Researcher: This site on the Bacteroidota Gp49-like phage-derived protein mixes greasy side chains with charged ones and exposed backbone. How does a nanobody cover the first without stranding the polar groups?

The target: MKREIIAYKGYFKEFFENLDAGTQDKILYVLMLLQTQDRIPLKFMRLIEEGLYELRIEYQSNIYRIFFCFDEGRIVILFNGFQKKTEKHQRKKLIKQRY

The starting nanobody: QVQLVESGGGLVQAGGSLTLSCVASGRLNSNYTMGWFRQAPGKEREFVAAIVRALGVTNYADSVKGRFTISRDDAKNTVYLQMNSLKPEETAVYYCAARDNIGRLRRAPEADYWGQGTQVTVSS

The two are predicted to dock like this:
């Protein structure tokens, strides 16, 4: 194990438990890579602004975005969003993130 | 090395409730997944429920959704399975299982550790 992962309040739990089993399994797989791998592939992860990162997970026709920060070497999952592979959904998601 | 000890099994009438407990001891990281599997006579172990401890996220087999609830007490290193509205076909040995990471725990080979099991018998 290379990193601990925790969640801020219940936001991730609420999001996760409304997903189908296949999507749940994919998200847990990517989180397991974050926990266990020395280097995280950049295709899953990008810096949004100082201290705020986005984990991008594609499954079927959907894009799932999980936002996190580091706190004392731990990954803290902050919040998440759903986005279909369209420009409209990407813009709507970015607008929600700002609020 | 990790040890898992189940308790709370027993005999209950159909429609009744039981709470199972699983106490983990030994070295587990904070991001482990714990869960429950069950095995009826002549069948393979089947998934019942799992909880990713650090995230609090849970998942359930379709057959138990809405009737069973998995929960945790981190101070006691204990996971609970509240079983309500029990049916006779849920008679089985219930096994606690743990995976020493945040990955899914849905199939038996994904478990790193197993308890010895506790018998649950649901009578008509």

Modeller: All structures and outcomes here are predicted, not measured. Numbering runs sequentially along each chain, not by an antibody scheme. Initially, CDR1 meets target E4, I5 and Q35, CDR2 reaches the helix bearing target F12, K13 and E17, and CDR3 meets another bearing D25 and M32.

Researcher: The first step changes the binder's N to I at position 31, I to Y at 102 and R to K at 104. Is it less effective?

Modeller: No, it is predicted to be equally effective, so the start remains the incumbent. I31 loses the hydrogen bonds to target I5 and Q35, and K104 the salt bridge to target D25. Y102 keeps isoleucine's contacts and bonds to the target's I5 backbone, perhaps compensating.

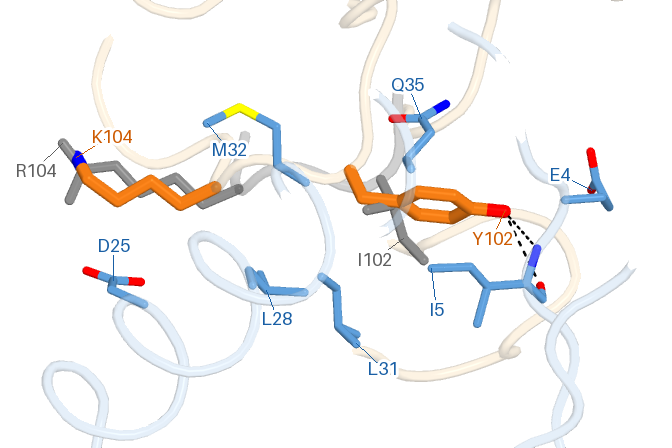
I to Y at 102 and R to K at 104 near target I5, D25 and Q35, with old side chains gray, new ones orange and target residues blue. Only one of the repeated predictions is pictured each time, with dashes for its possible hydrogen bonds; only those that persist from model to model count as bonds in the text.

Researcher: How do L to R at position 55, V to I at 57 and N to T at 101 compare?

Modeller: They probably underperform badly, and no reliable complex emerges. Binder L55 lay against target I5, I6, A7 and F12, a nonpolar patch likely to resist arginine's charge, though the other replacements may contribute.

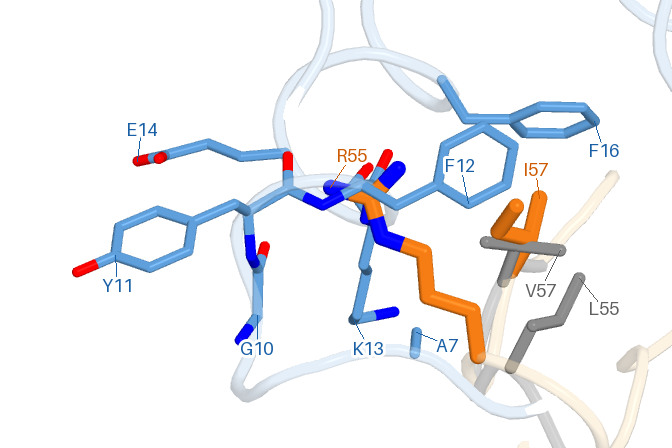
L to R at 55 and V to I at 57, overlaid on the earlier pose near target A7, F12 and F16.

Researcher: Do S to V at position 30 and L to N at 55 undermine the incumbent?

Modeller: Yes, severely, with no trustworthy pose predicted. Valine cannot make serine's hydrogen bond to target E4, and asparagine would put a polar amide beside target F12. Either could matter.

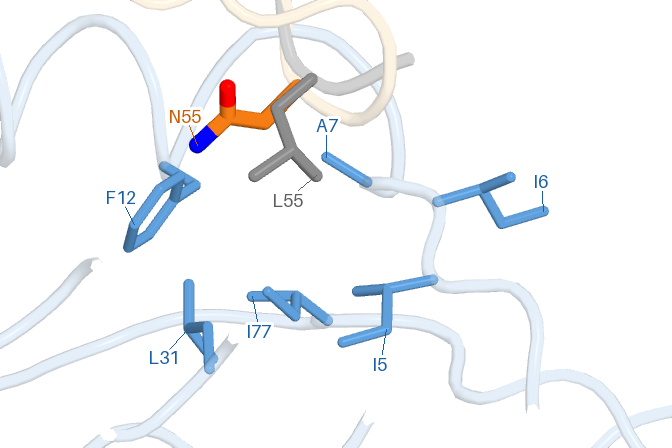
L to N at 55, overlaid on the earlier pose near target I5, A7 and F12.

Researcher: Do N to D at position 31, V to I at 52 and T to L at 58 weaken binding?

Modeller: No, predicted binding is similar. D31 retains only the bond to target Q35, I52 touches target L28 as valine did, and L58, lacking a hydroxyl, holds target E17 through backbone alone. New bonds to target A7 and Q24 may offset the losses.

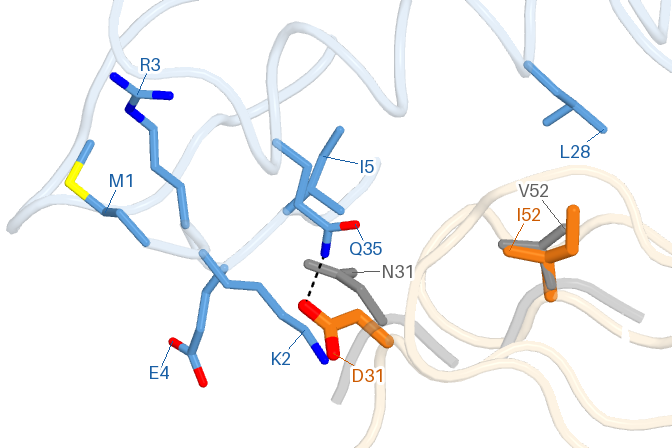
N to D at 31 and V to I at 52 near target I5, L28 and Q35.

Researcher: Evaluate G to D at position 56, N to T at 101 and G to L at 103.

Modeller: They probably outperform the start, and this becomes the incumbent. D56 adds a salt bridge to target K13, while T101 still touches target M32. Where glycine only grazed the helix, L103 covers target L28, Y29 and M32. Burying that greasy surface is a plausible gain, though no replacement is isolated.

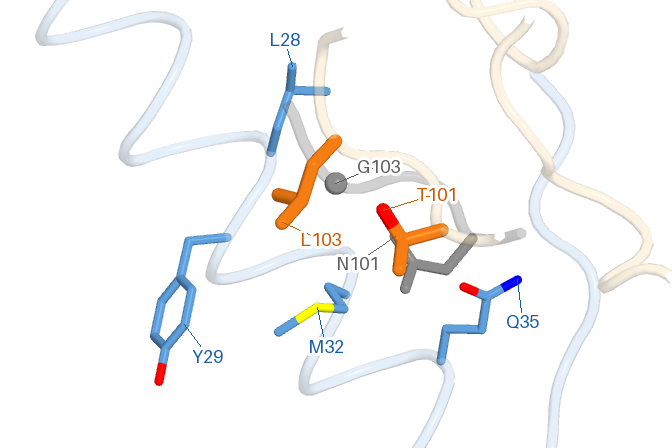
G to L at 103 and N to T at 101 beside target L28, Y29 and M32.

Researcher: Do N to P at position 31, L to D at 55 and R to K at 104 undo that progress?

Modeller: Yes, the prediction is far worse, without a credible pose. Proline removes the amide that bonded to target I5 and Q35, and lysine is unlikely to reproduce arginine's network with target A21, Q24 and D25. Aspartate would bring charge against target F12, which I suspect costs most.

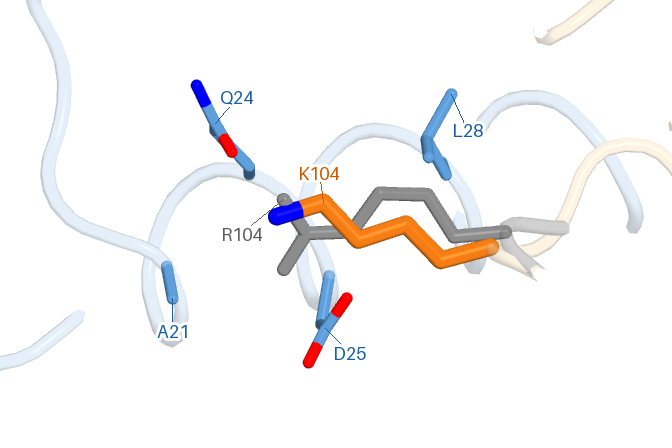
R to K at 104, overlaid on the earlier pose near target A21, Q24 and D25.

Researcher: Do N to S at position 31 and L to F at 103 make it less effective?

Modeller: Yes, it is predicted to be less effective. S31 preserves the bonds to target I5 and Q35. F103 leaves target M32 for D25, so the flat ring may fit this helix less well than leucine.

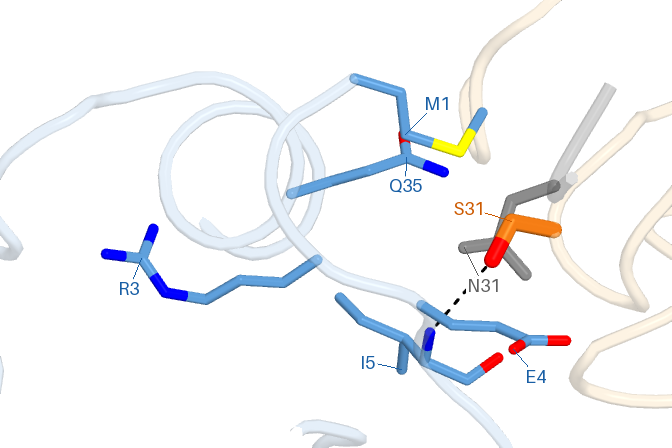
N to S at 31 near target M1, I5 and Q35.

Researcher: Assess N to S at position 31, D to E at 56 and T to S at 101.

Modeller: They probably match the incumbent, which stays. S31 again keeps its bonds, E56 loses the salt bridge to target K13, and S101 only brushes target M32. Serine's tolerance at 31 points toward phenylalanine as the previous step's problem.

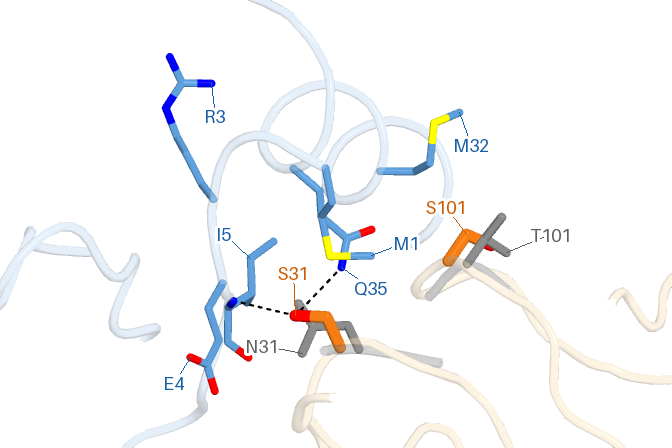
N to S at 31 and T to S at 101 near target I5, M32 and Q35.

Researcher: Do N to T at position 31, A to P at 54 and L to R at 103 set it back?

Modeller: Yes, in the prediction. P54 gains contact with target I6, but T31 loses the bond to target I5, R103 lets go of target L28, and the salt bridge to target K13 disappears. Arginine may be too polar for leucine's place.

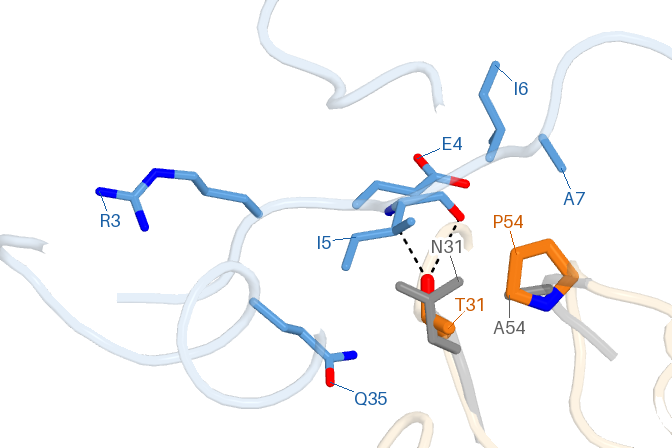
N to T at 31 and A to P at 54 near target I5, I6 and Q35.

Researcher: Do N to D at position 29 and D to N at 100 reduce binding?

Modeller: No, it is expected to hold level, and neither is kept. Binder residue 29 trades a bond to target Q35 for contact with target E4. Residue 100 makes no lasting contact in either form.

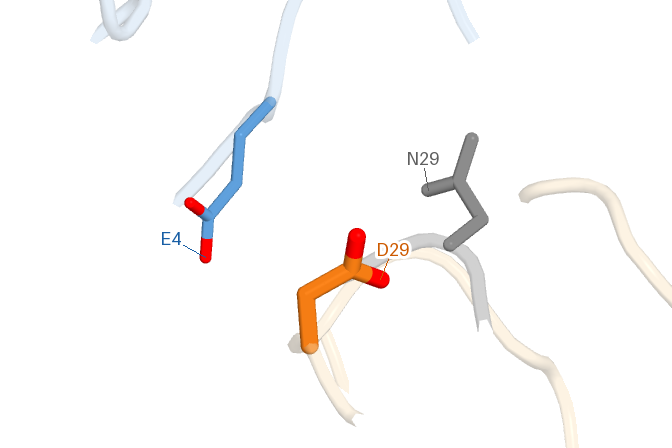
N to D at 29 near target E4, with the old binder overlaid on the new pose.

Researcher: How do A to S at position 54 and D to G at 56 compare?

Modeller: They probably match the incumbent, which stands. Alanine scarcely reached the target strand, whereas S54 bonds to its I5 backbone. G56 loses the salt bridge but keeps the backbone bond to target K13, suggesting the charge is dispensable.

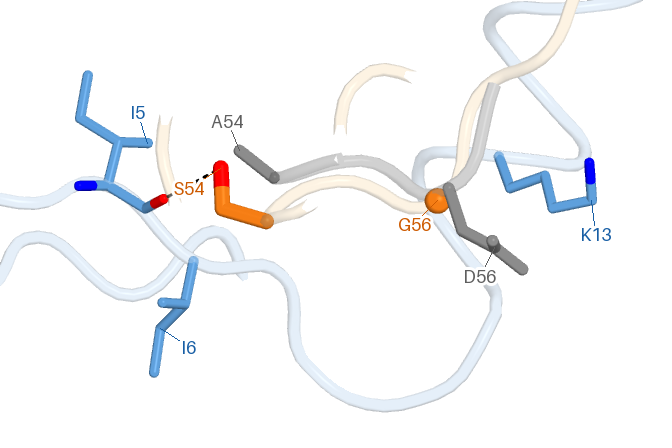
A to S at 54 and D to G at 56 near target I5, I6 and K13.

Researcher: Do D to N at position 100 and R to G at 104 undermine it?

Modeller: No, they are predicted to build on it, giving a new incumbent. N100 stays clear of the target, and G104 surrenders arginine's bonds to target A21, Q24 and D25. Binder V57 regains target F12 and T58 gains a backbone bond to target E17, but other bonds to target I5 and K13 go. Glycine may let the loop settle better, though the contacts do not establish that.

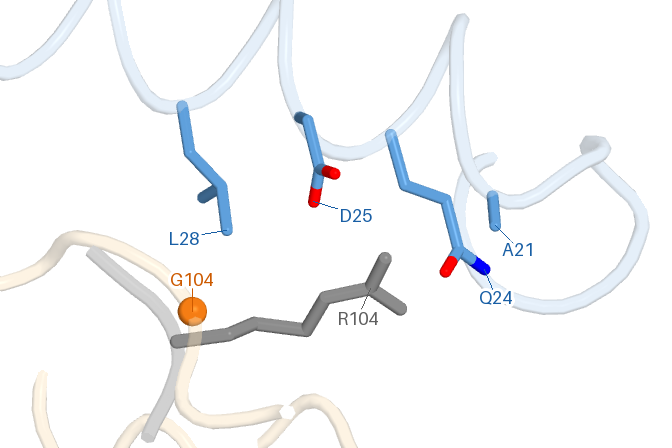
R to G at 104 near target A21, Q24, D25 and L28.

Researcher: Do the binder's L to V at position 28 and R to L at 53 make it less effective?

Modeller: No, it is predicted to be more effective, and both carry forward. Neither position steadily touches the target before or after, so contacts leave this unexplained.

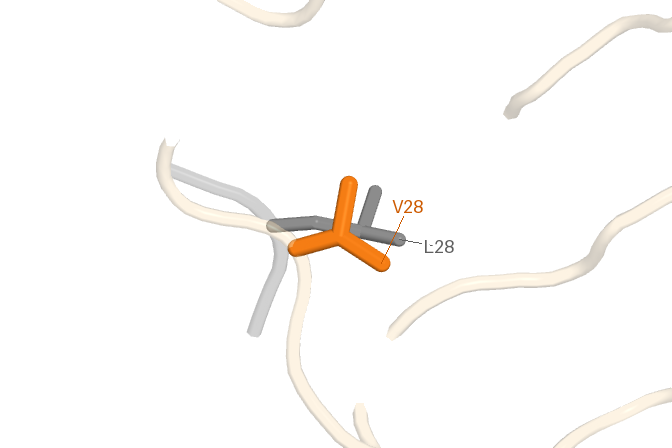
L to V at binder position 28, with no target residue close enough to draw.

Researcher: Evaluate L to W at position 55 and G to R at 104.

Modeller: They probably fall far short of the incumbent. W55 extends beyond target I5 and F12 to L28 and L31, and R104 bonds to target Q24 and D25 again. But the pose shifts, and binder D56 and V57 lose target K13. Tryptophan's bulk may displace CDR2.

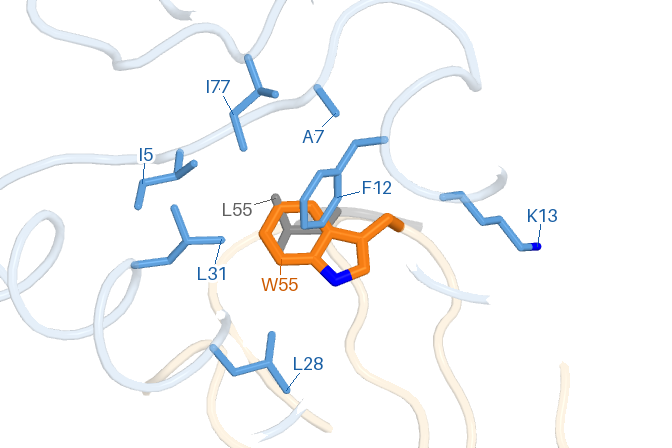
L to W at 55 among target I5, F12, L28 and L31.

Researcher: Do N to L at position 31 and D to W at 56 erode the interface?

Modeller: Yes, heavily, by prediction. L31 loses target M1 and Q35, while W56 keeps just the backbone bond to target K13, with no packing to show for its ring. Isoleucine at 31 was tolerated earlier, so the lost bond alone may not explain this.

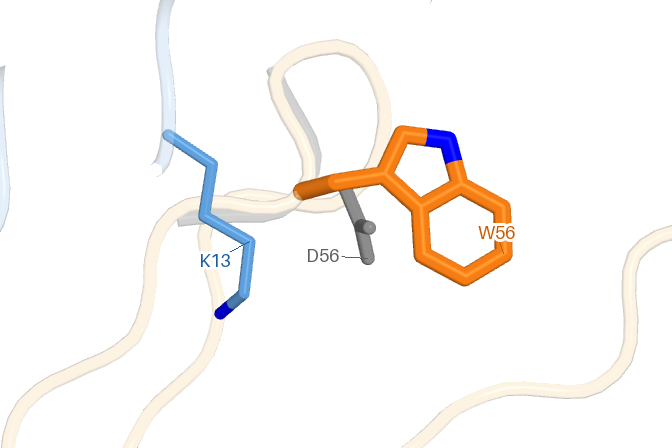
D to W at 56 beside target K13.

Researcher: Do I to Q at position 102 and L to F at 103 weaken it?

Modeller: Yes, predicted binding is much weaker. Q102 bonds to target Q35 but abandons target I5, L31 and M32. F103 moves toward target L31 and leaves Y29. A polar bond seems a poor exchange for isoleucine's nonpolar cover.

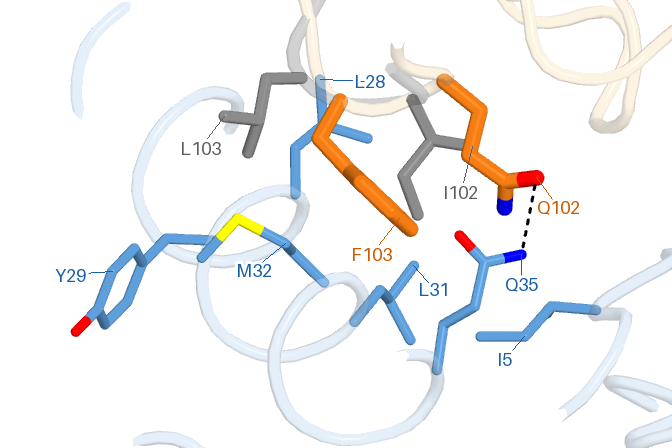
I to Q at 102 and L to F at 103 near target I5, Y29, L31, M32 and Q35.

Researcher: Assess A to S at position 54, G to K at 104 and P to G at 109.

Modeller: They probably underperform by a wide margin. S54 bonds to the target's I5 backbone and K104 to target Q24 and D25, yet binder L55 loses target I5 and L103 loses target Y29. Residue 109 remains out of contact, but removing proline could loosen CDR3.

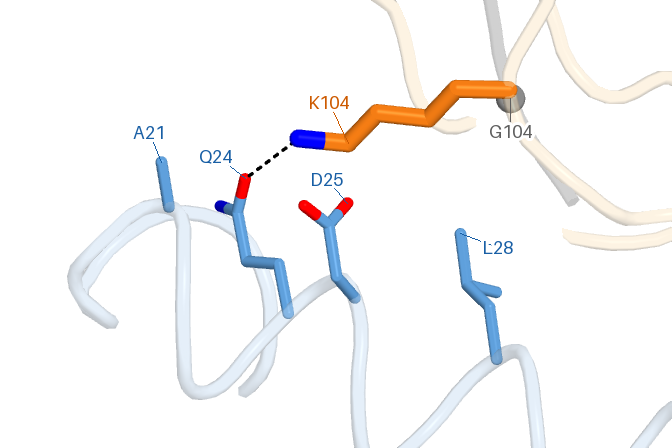
G to K at 104 near target Q24, D25 and L28.

Researcher: Do A to N at position 54 and T to N at 58 undermine the incumbent?

Modeller: Yes, the prediction is worse. N54 swaps packing against target I5 for a bond to its backbone, and N58 loses threonine's side-chain bond to target E17. Leucine at 58 lost that too without apparent harm, so the cause is uncertain.

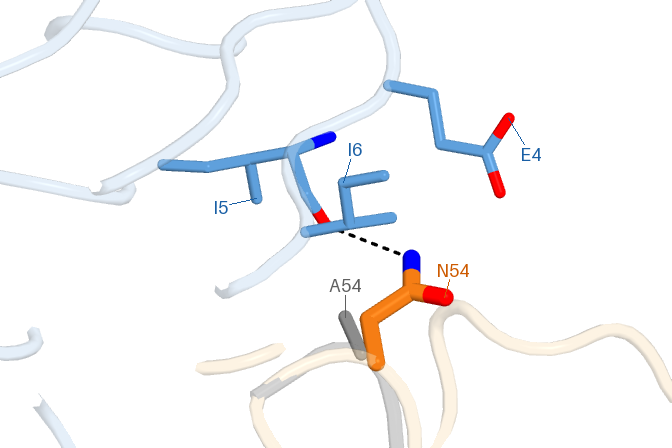
A to N at 54 near target E4, I5 and I6.

Researcher: Which design comes out best overall?

Modeller: The one carrying V28, L53, D56, N100, T101, L103 and G104, predicted to be far better than the start, with a confidently modelled interface.

Its sequence: QVQLVESGGGLVQAGGSLTLSCVASGRVNSNYTMGWFRQAPGKEREFVAAIVLALDVTNYADSVKGRFTISRDDAKNTVYLQMNSLKPEETAVYYCAARNTILGLRRAPEADYWGQGTQVTVSS

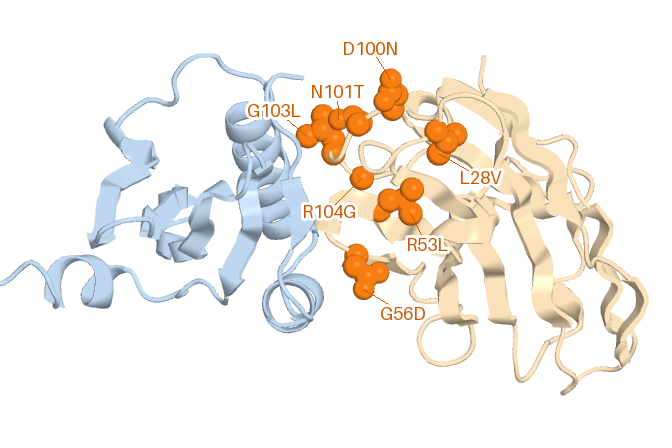
The final complex, with the target pale blue, the binder pale orange and side chains differing from the start as orange spheres.

Researcher: What does this target want from a binder?

Modeller: The predictions favor medium-sized nonpolar side chains: L55 against target I5 and F12, V57 against F12, K13 and F16, I102 against I5, L31 and M32, and L103 against Y29 and M32. Around them, binder N31 bonds to target Q35, the backbone at 56 to K13, T58 to E17, and R106 to Q24 and D25.

They favor glycine at 104, although that change never came alone, and extra polar bonds do not reliably help. They argue against charge, an amide or tryptophan at 55, tryptophan at 56, glutamine at 102, and phenylalanine or arginine at 103, each seen only alongside other replacements.